# Design review: a nanobody against a DUF5318 domain-containing protein

The surface covered here is a mixed one. Strands supply a greasy, partly aromatic patch, a helix runs beside it, and loops at the edges add polar and charged groups. The target is a DUF5318 domain-containing protein from Actinomycetes, and the binder is a nanobody, a single antibody domain that reaches its target mainly through three loops, CDR1, CDR2 and CDR3. Nothing here was tested at the bench: both the structures and the effects of mutations are output from a structure prediction model.

Target sequence: MWSQREVIDYALQRRSTLEALRRPGRQLARMEACDADPMLVRAAKHHGEQTKIKCPVCAKTDLVNLHYVFGEQLGQYSGRIKQTPELDKMAHEFGEFKVVVVEVCLECHWNHMILSYLLGDGVKRKPPRRQQTVEDIYG

Starting nanobody sequence: QVQLVESGGGLVQPGGSLRLSCAASRSLSSQYSMGWYRQAPGKERESVASHAPFGKTEYADSVKGRFTISRDNAKNTVYLQMNSLKPEDTAVYYCTTWSSFSDDPSWGQGTQVTVSS

Co-folded model of the target and the binder:
């Protein structure tokens, strides 16, 4: 299990956004905050990890977390969604990469980054020369 | 199936600029990354720049500070602004795209960039 480094916690930005939604006459802020597009919602539905945290805007359902990985070492794996149990193996294989965690409400489409961090041992590994394709994997 | 068409390549003098464009055959969602790879004669194809979800950009060290990737989702197009071009940048430039949850990349046919006196 790898330690998280260079942690960015978005709690203050999240709180500021939510406080703005509670003020009278802030209809535009709500539209901008609850703006998860259809494909982000679909990603959360099919690839997200369920939480027990109720949506802070609509309170109708619990939030889903998406874990995106980024990094030059990842090649065309950069930008992919992973489940948290997979991240440790990836850190071993690729050395170091960034994880960005995004919460999404499937009901009202609230979405926000909640955490960003580096995972891995800090030793750069050579990136893959070519991303594996469906043909490479499945024939 | 996404088809990608590159344009904007050509012959340019050292120190010059070019802007490459890559048009996708259909709308690509927020969950698609787009990028540029290049291949010089006798060399392996290498990553140049990428634009990932949430506006994350990545650049090869050899082009950082000189190249800028940008994306216009309304036009289904990614751009590579190439400034301060060097002879070492001579290559065929390929556009590519891949998704956050589908693992098959698509590739364009490439556009030639030649930097020479």
């Amino acid at each position: 299990m790898w330690s998280q480094r260079e942690v960015i916690d978005y709690a203050l930005q999240r709180r500021s956004t939510l406080e703005a939604l509670r003020r009278p006459g802030r209809q535009l802020a709500r539209m901008e905050a609850c703006d998860a597009d259809p494909m982000l919602v679909r990603a959360a539905k099919h690839h997200g990890e369920q939480t027990k945290i109720k949506c802070p805007v609509c309170a109708k359902t619990d939030l889903v977390n998406l874990h995106y990985v980024f990094g030059e070492q990842l090649g065309q794996y950069s930008g992919r969604i992973k489940q948290t149990p997979e991240l440790d193996k990836m850190a071993h294989e690729f050395g170091e990469f960034k994880v960005v965690v995004v919460e999404v409400c499937l009901e009202c489409h609230w979405n926000h980054m909640i955490l960003s961090y580096l995972l891995g041992d800090g030793v750069k590994r050579k990136p893959p020369r070519r991303q594996q394709t469906v043909e490479d994997i499945y024939g | 199936q996404v088809q990608l068409v590159e344009s904007g390549g050509g012959l340019v003098q050292p120190g010059g600029s070019l802007r490459l464009s890559c048009a996708a055959s259909r709308s690509l969602s927020s969950q698609y990354s787009m990028g540029w790879y290049r291949q010089a004669p006798g060399k392996e194809r290498e990553s140049v720049a990428s634009h990932a979800p949430f506006g994350k950009t990545e650049y090869a060290d050899s082009v950082k500070g000189r190249f800028t990737i940008s994306r216009d989702n309304a036009k289904n197009t990614v751009y590579l602004q190439m400034n301060s071009l060097k002879p070492e940048d001579t290559a065929v430039y390929y556009c590519t795209t891949w998704s956050s949850f589908s693992d098959d990349p698509s590739w364009g046919q490439g556009t030639q960039v030649t930097v020479s006196s």

Residue numbers simply count along each chain and do not follow an antibody numbering scheme.

On the target, Tyr68, Phe70, Val100, Val102 and Met113 form the strand patch, and Met39, Leu40, Ala43 and His47 line the helix. Gln76, Ser78, Gly79 and Ile81 offer polar groups and exposed backbone. In the starting model, binder CDR1 lay near Asp37 and Met39, and CDR2 covered the strand patch. CDR3 ran from Gln76 past Ile81 to the helix, where binder Phe101 packed. Binder Glu44, in the framework, formed a salt bridge with target Arg129.

## 1. S33E

The first mutant, S33E, changed a serine at the end of CDR1 to glutamate. It was strongly disfavored by the calculation, so the starting design remained the current lead. Ser33 had only grazed target Ser78 and Gly79. With Glu33 the model gave no placement reliable enough to read contacts from. A plausible reason is size: glutamate is much bulkier than serine, and the neighboring target surface was already close.

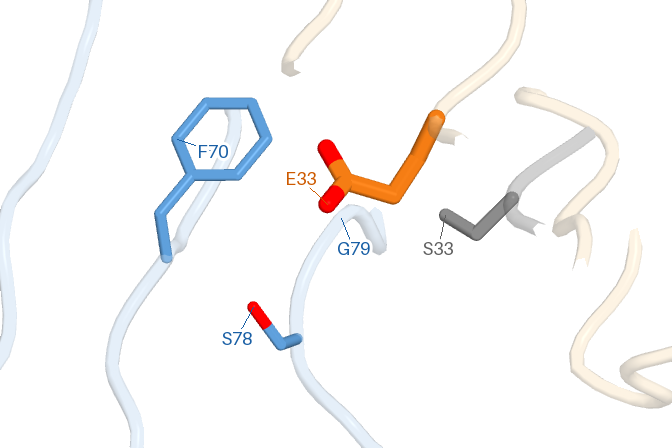
S33E in close-up, with the old side chain in gray, the new one in orange and target residues Phe70, Ser78 and Gly79 in blue. Each close-up shows one of several predicted models, with close polar atoms joined by dashes; the text goes by what most predictions agree on, which may be fewer bonds.

## 2. S33N

S33N placed asparagine at the same CDR1 position, adding bulk and polarity without charge. It underperformed the current lead in silico, by a clear margin, and was not kept. Asn33 packed against target Gly79, where Ser33 had made only marginal contact. Binder Pro53 also gained packing on Tyr68, but binder Glu58 lost its hydrogen bond to the backbone of Glu72. The extra contact at Gly79 evidently did not pay for itself; as with glutamate, the larger side chain may simply have fitted less well.

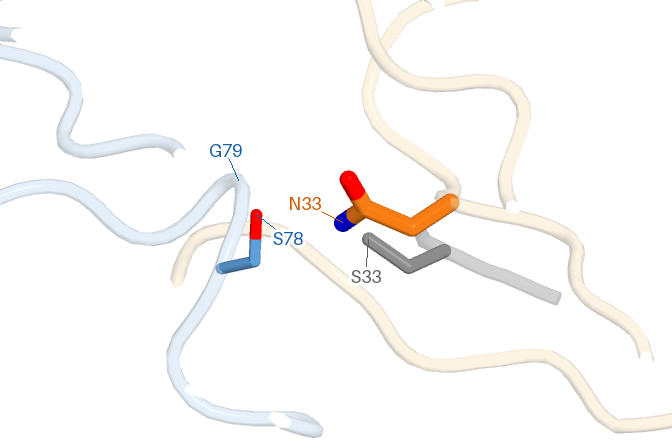
S33N in close-up beside target residues Ser78 and Gly79.

## 3. S100G

S100G removed the side chain of a serine in the middle of CDR3. The predicted effect was negative, and the starting design stayed the current lead. Ser100 had hydrogen-bonded through its side chain to the backbone of target Gly79, packed on Ile81, and paired with Ile81 backbone to backbone. Gly100 kept only the backbone pairing. New CDR1 contacts with Asp37 and Met39 did not compensate. The loss of a small polar side chain probably contributed, although contacts also changed elsewhere.

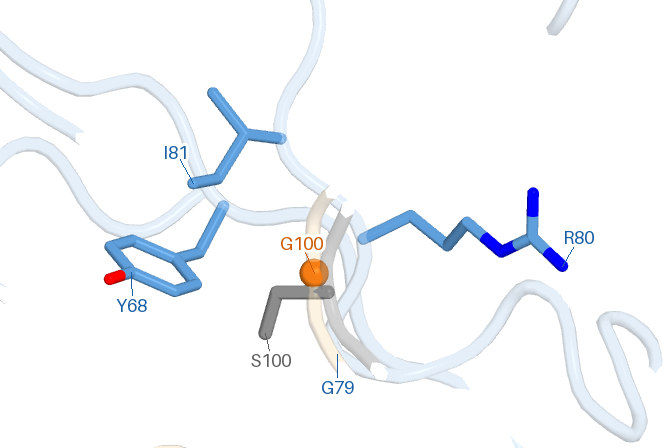
S100G in close-up, with target residues Tyr68, Gly79, Arg80 and Ile81.

## 4. W98T

In W98T, a large aromatic residue early in CDR3 became a small polar one. Predicted binding was much weaker, and the current lead was unchanged. Trp98 had packed on target Gln76 while its side chain hydrogen-bonded to the backbone of Gln76 and Ser78. The model offered no dependable placement for the threonine version, so its own contacts cannot be described. Threonine is far smaller than tryptophan, and the likely cost was the broad surface that had covered Gln76.

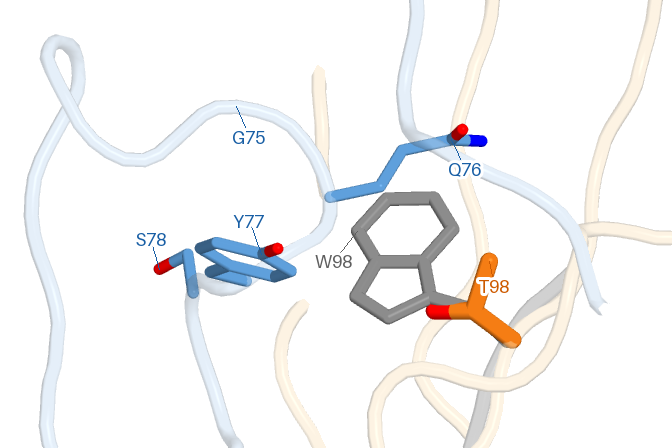
W98T laid onto the earlier design's pose, near target residues Gly75, Gln76, Tyr77 and Ser78.

## 5. W98L

W98L tried a greasy but non-aromatic side chain at the same CDR3 position. The calculation disfavored it heavily, and Trp98 was retained in the current lead. Again the mutant could not be placed with confidence, leaving no new contacts to compare with the tryptophan's packing on Gln76 and its hydrogen bonds to Gln76 and Ser78. Leucine is hydrophobic but smaller than tryptophan and unable to hydrogen-bond through its side chain, which suggests that greasiness alone was not enough here.

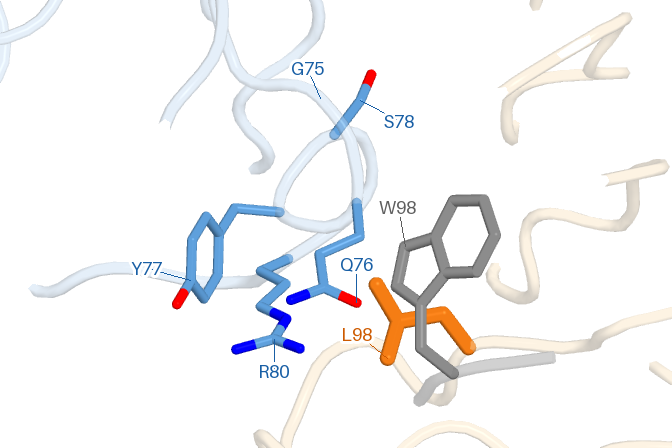
W98L in close-up, with target residues Gly75, Gln76, Tyr77, Ser78 and Arg80.

## 6. S99D

S99D introduced a negative charge in CDR3, between Trp98 and Ser100. It underperformed by a wide margin in silico and was dropped. Ser99 had made only slight contact with target Arg80, and the aspartate version yielded no trustworthy pose. An acid near an arginine might have been expected to help, but no such benefit appeared. The contacts do not explain the size of the loss.

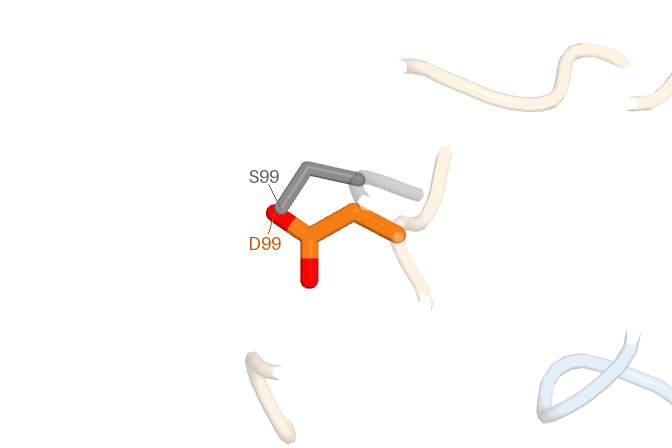
S99D laid onto the earlier design's pose, with no target residue close enough to be drawn.

## 7. K56F

K56F replaced a CDR2 lysine with phenylalanine. It outperformed the current lead in silico and became the new lead, so Phe56 was carried forward. Lys56 had packed on target Phe70 while sitting close to Lys98, a residue of the same charge. Phe56 still packed on Phe70 and added Val100 and Met113. The gain is consistent with an aromatic side chain suiting a hydrophobic patch better than a charged one, though relief from the nearby lysine may have played a part as well.

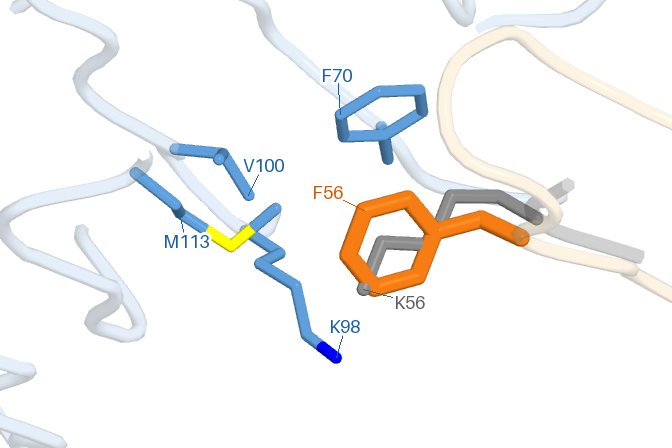
K56F in close-up against target residues Phe70, Lys98, Val100 and Met113.

## 8. W98R

W98R, made on the lead carrying Phe56, put a long, positively charged side chain at the CDR3 tryptophan position. Its predicted binding was far weaker, and the lead did not change. Unlike the threonine and leucine versions, this one had readable contacts: Arg98 still packed on target Gln76 and hydrogen-bonded to its backbone. The bond to the backbone of Ser78 was gone, however, and binder Tyr37, Thr96 and Pro105 all lost their contacts with Gln76. Arginine has reach and polarity but not tryptophan's broad aromatic face, which may be what this spot needs.

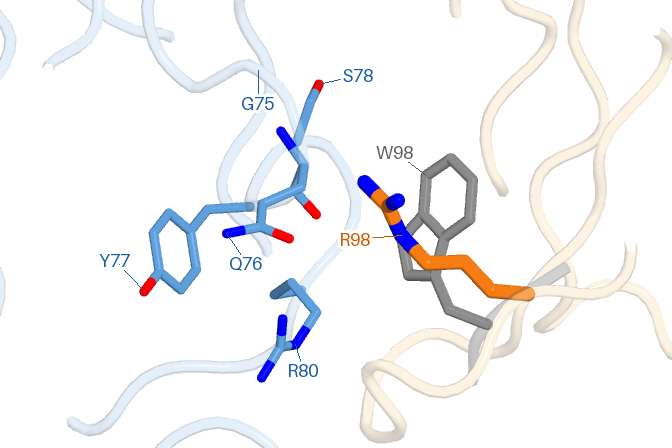
W98R in close-up, with target residues Gly75, Gln76, Tyr77, Ser78 and Arg80.

## 9. S99P

S99P returned to the CDR3 position between Trp98 and Ser100, this time with proline. The calculation favored it, and Pro99 joined Phe56 in the new current lead. The contacts offer little explanation. Pro99 only brushed target Met39 and Arg80, and neighboring Ser100 lost its hydrogen bond to the backbone of Gly79. That bond therefore was not essential, and its loss alone cannot be assumed to account for the poor result of S100G. Proline restricts the backbone, so a better-held loop is possible, but the model does not demonstrate it.

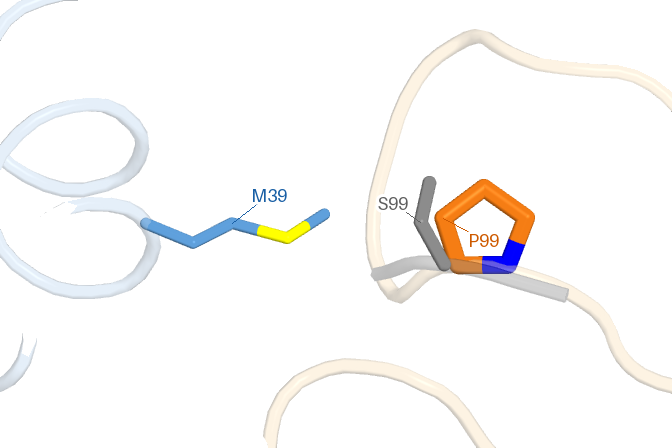
S99P in close-up, with target residue Met39.

## 10. P105L

P105L exchanged one hydrophobic residue for another, more flexible one late in CDR3. The predicted effect was neutral, and the current lead kept Pro105. Leu105 packed on target Gln76 just as the proline had. Around it, binder Lys64 gained a salt bridge with Glu72, while Tyr37 and Thr96 lost contacts with Gln76 and Tyr32 lost its packing on Met39. These gains and losses may have offset one another, with little difference at position 105 itself.

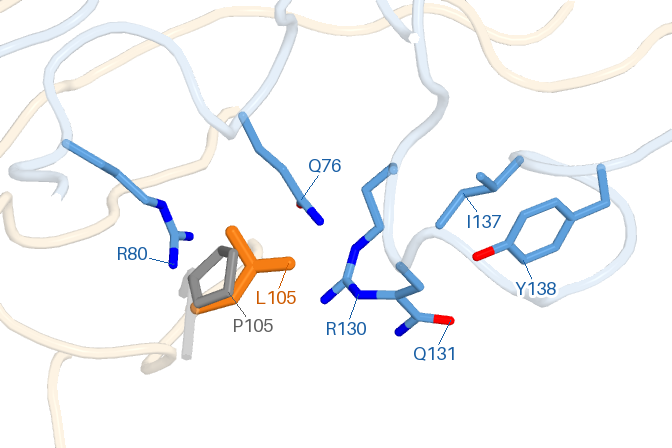
P105L in close-up, with target residues Gln76, Arg80, Arg130, Gln131, Ile137 and Tyr138.

## 11. S100L

S100L gave the central CDR3 serine position a larger, hydrophobic side chain. It was strongly disfavored by the calculation, and Ser100 stayed in the lead. Leu100 actually packed on more of the target, touching Met39, Leu40 and Tyr68 as well as Ile81. In exchange, the backbone pairing with Ile81 disappeared, as did binder Gln31's packing on Tyr68 and Thr96's hydrogen bond to Gln76. The likeliest reading is that leucine's bulk disturbed a closely fitted stretch of loop.

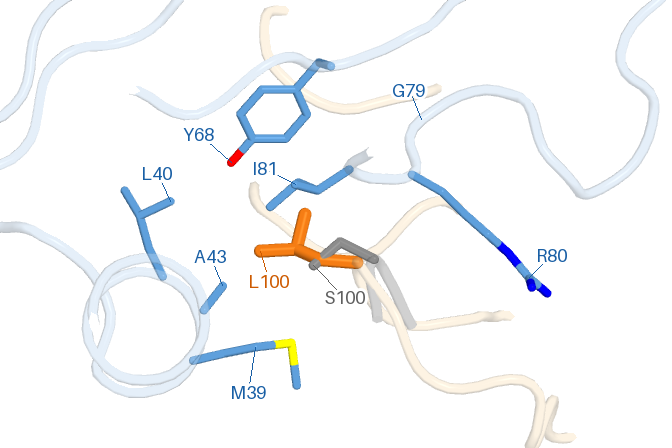
S100L in close-up, with target residues Met39, Leu40, Ala43, Tyr68, Gly79, Arg80 and Ile81.

## 12. F54V

F54V shortened an aromatic side chain in CDR2 to valine. In silico it fell far behind the current lead, which therefore kept Phe54. Val54 still packed on target Tyr68, Val102 and Met113 and even added Phe70, so the list of neighbors does not reveal the problem. Some CDR1 contacts vanished, including those of binder Ser29 with Asp37 and Tyr32 with Met39. Valine is hydrophobic but smaller and not aromatic, and it probably filled this patch less completely.

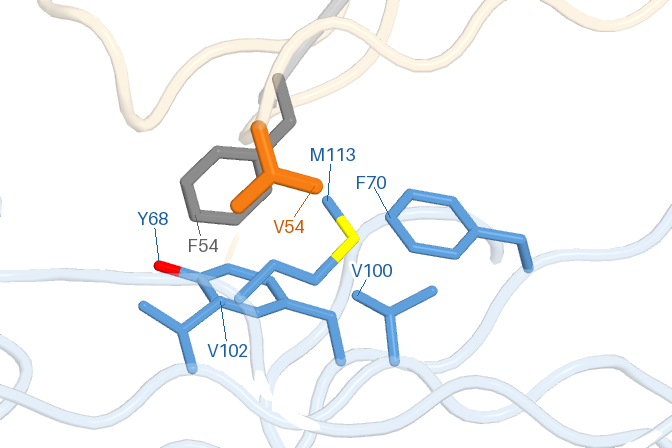
F54V in close-up, with target residues Tyr68, Phe70, Val100, Val102 and Met113.

## 13. F54Y

F54Y kept the aromatic ring in CDR2 and added a hydroxyl group. Predicted binding was essentially unchanged, so the current lead stood with Phe54. Tyr54 retained the packing on target Tyr68, Val102 and Met113 and gained a hydrogen bond to Asn111. Binder Asp103 also gained a backbone hydrogen bond to Arg80. Neither addition improved the result. Preserving the aromatic ring may explain why this mutant held level.

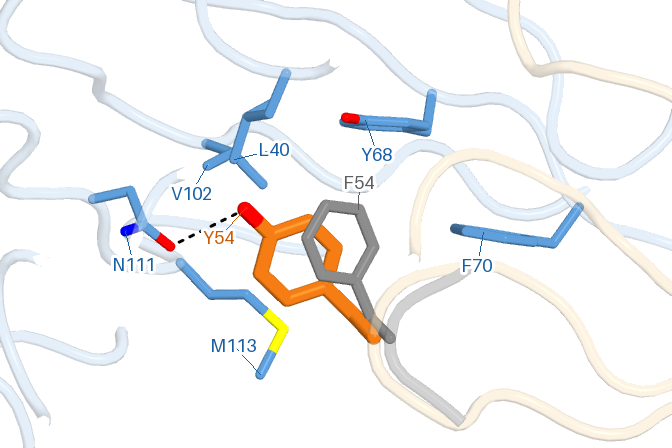
F54Y in close-up, with target residues Leu40, Tyr68, Phe70, Val102, Asn111 and Met113.

## 14. S102K

S102K placed a long, positively charged side chain in the later part of CDR3. The calculation saw no real difference from the current lead, and Ser102 was kept. The serine had made only passing contact with target His47 and Arg80, whereas Lys102 packed on Tyr138. At the same time, neighboring Phe101 lost its packing on Ala43 and His47. The new contact and the lost ones may have balanced out.

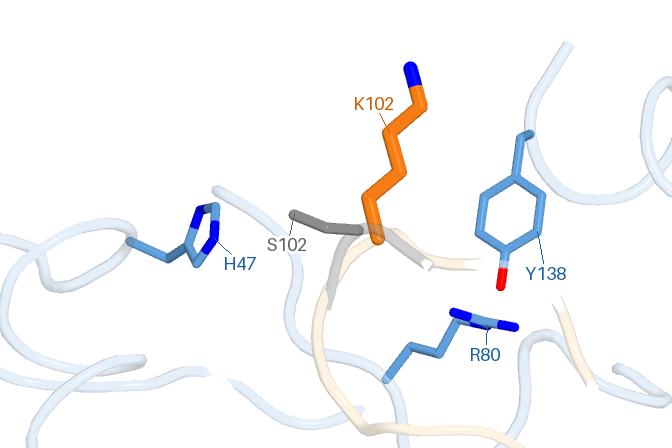
S102K in close-up, with target residues His47, Arg80 and Tyr138.

## 15. S100Y

S100Y tested a large aromatic side chain at the central CDR3 serine. Predicted binding was much weaker than for the current lead, which kept Ser100. Tyr100 packed on target Met39, Ala43, His47 and Ile81, but the backbone pairing with Ile81 was lost and Phe101 no longer touched Ala43 or His47. The tyrosine thus appears to have taken over ground that Phe101 had covered, most simply because it was too large for the space.

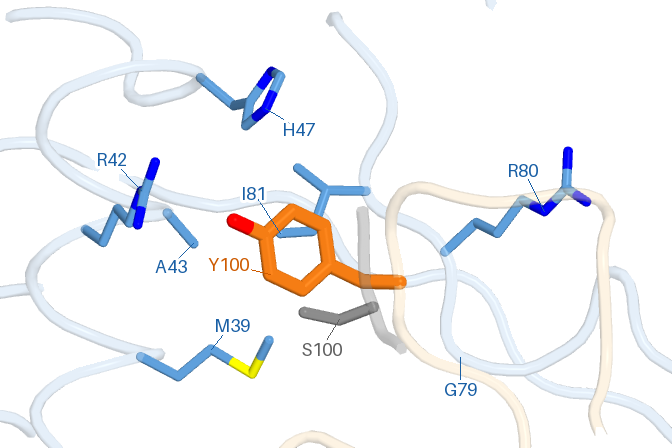
S100Y in close-up, with target residues Met39, Arg42, Ala43, His47, Gly79, Arg80 and Ile81.

## 16. S29R

S29R changed a small CDR1 serine to arginine. The predicted effect was strongly negative, and the current lead was left as it was. Ser29 had hydrogen-bonded to target Asp37 and packed on Met39. Arg29 instead formed a salt bridge with Asp35 and a hydrogen bond to its backbone, and the whole binder settled in a shifted position. The opposite charges made a sensible pair, but apparently not one that repaid the disturbance.

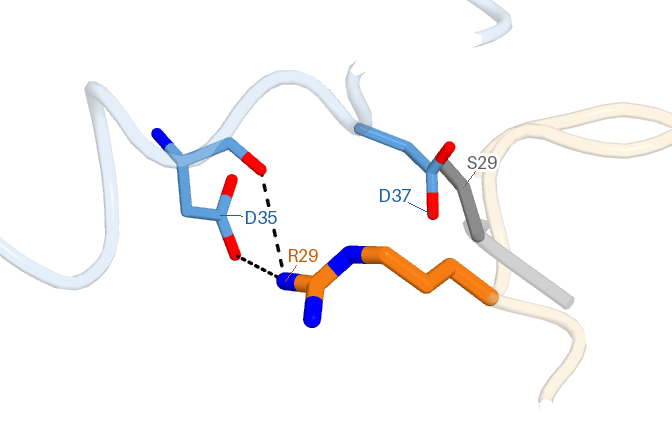
S29R, with the old binder laid onto the new pose, near target residues Asp35 and Asp37.

## 17. A52L

A52L enlarged a small hydrophobic residue in CDR2. It was favored by the calculation over the current lead, and Leu52 was adopted alongside Phe56 and Pro99. Ala52 had packed on target Phe70; Leu52 did so too and also reached Ser78. Larger hydrophobic surface beside Phe70 is the probable reason. Binder Asp103 gained a backbone hydrogen bond to Arg80, but the same bond had appeared in F54Y and S102K without any advantage, so it is a weak candidate for the cause.

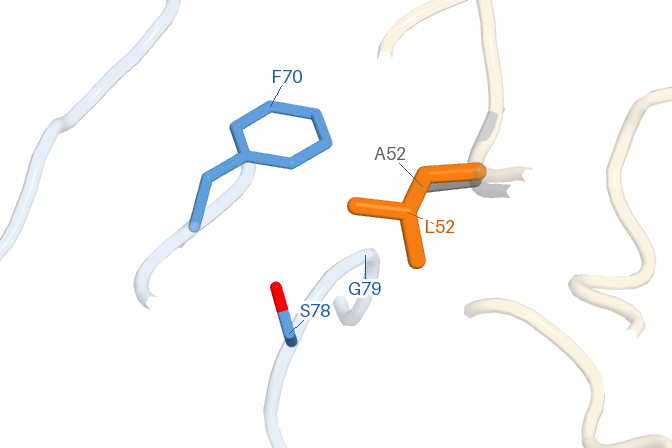
A52L in close-up, with target residues Phe70, Ser78 and Gly79.

## The final design

The last lead was also the best design overall: the starting nanobody with A52L/K56F/S99P. Its predicted binding was much stronger than that of the start, and the model placed its interface with confidence.

Final nanobody sequence: QVQLVESGGGLVQPGGSLRLSCAASRSLSSQYSMGWYRQAPGKERESVASHLPFGFTEYADSVKGRFTISRDNAKNTVYLQMNSLKPEDTAVYYCTTWPSFSDDPSWGQGTQVTVSS

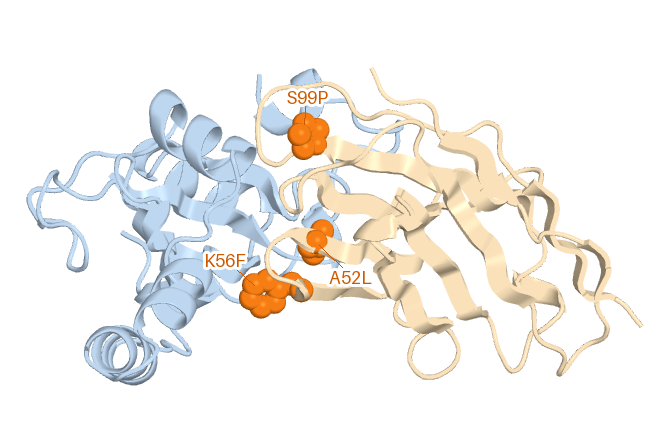
The whole final complex, with the target in pale blue, the binder in pale orange and the side chains changed by A52L, K56F and S99P as orange spheres.

## What this target wants from a binder

The predictions favor a CDR2 that presents hydrophobic bulk to the strand patch. Position 54 called for an aromatic residue: phenylalanine and tyrosine were equivalent, while valine was much worse. Phenylalanine at 56 and leucine at 52 each improved on what they replaced, both packing on target Phe70.

In CDR3, Trp98 looked hardest to replace. Threonine, leucine and arginine all failed badly there, which points to a large aromatic side chain over Gln76. Position 100 favored serine: glycine was worse, and leucine and tyrosine worse still despite touching more of the target. Proline suited position 99 and aspartate did not, for reasons the contacts leave open. Positions 102 and 105 were more forgiving of the changes tried.

In CDR1, the predictions favor keeping serine at 29 and 33, since the larger side chains tried at both lost ground. New charges deserve caution: those at 29, 33, 98 and 99 were all strongly disfavored, and the lysine at 102 was merely neutral. Above all, a new contact, even a salt bridge, was no guarantee of stronger predicted binding when it disturbed the neighbors that already fitted.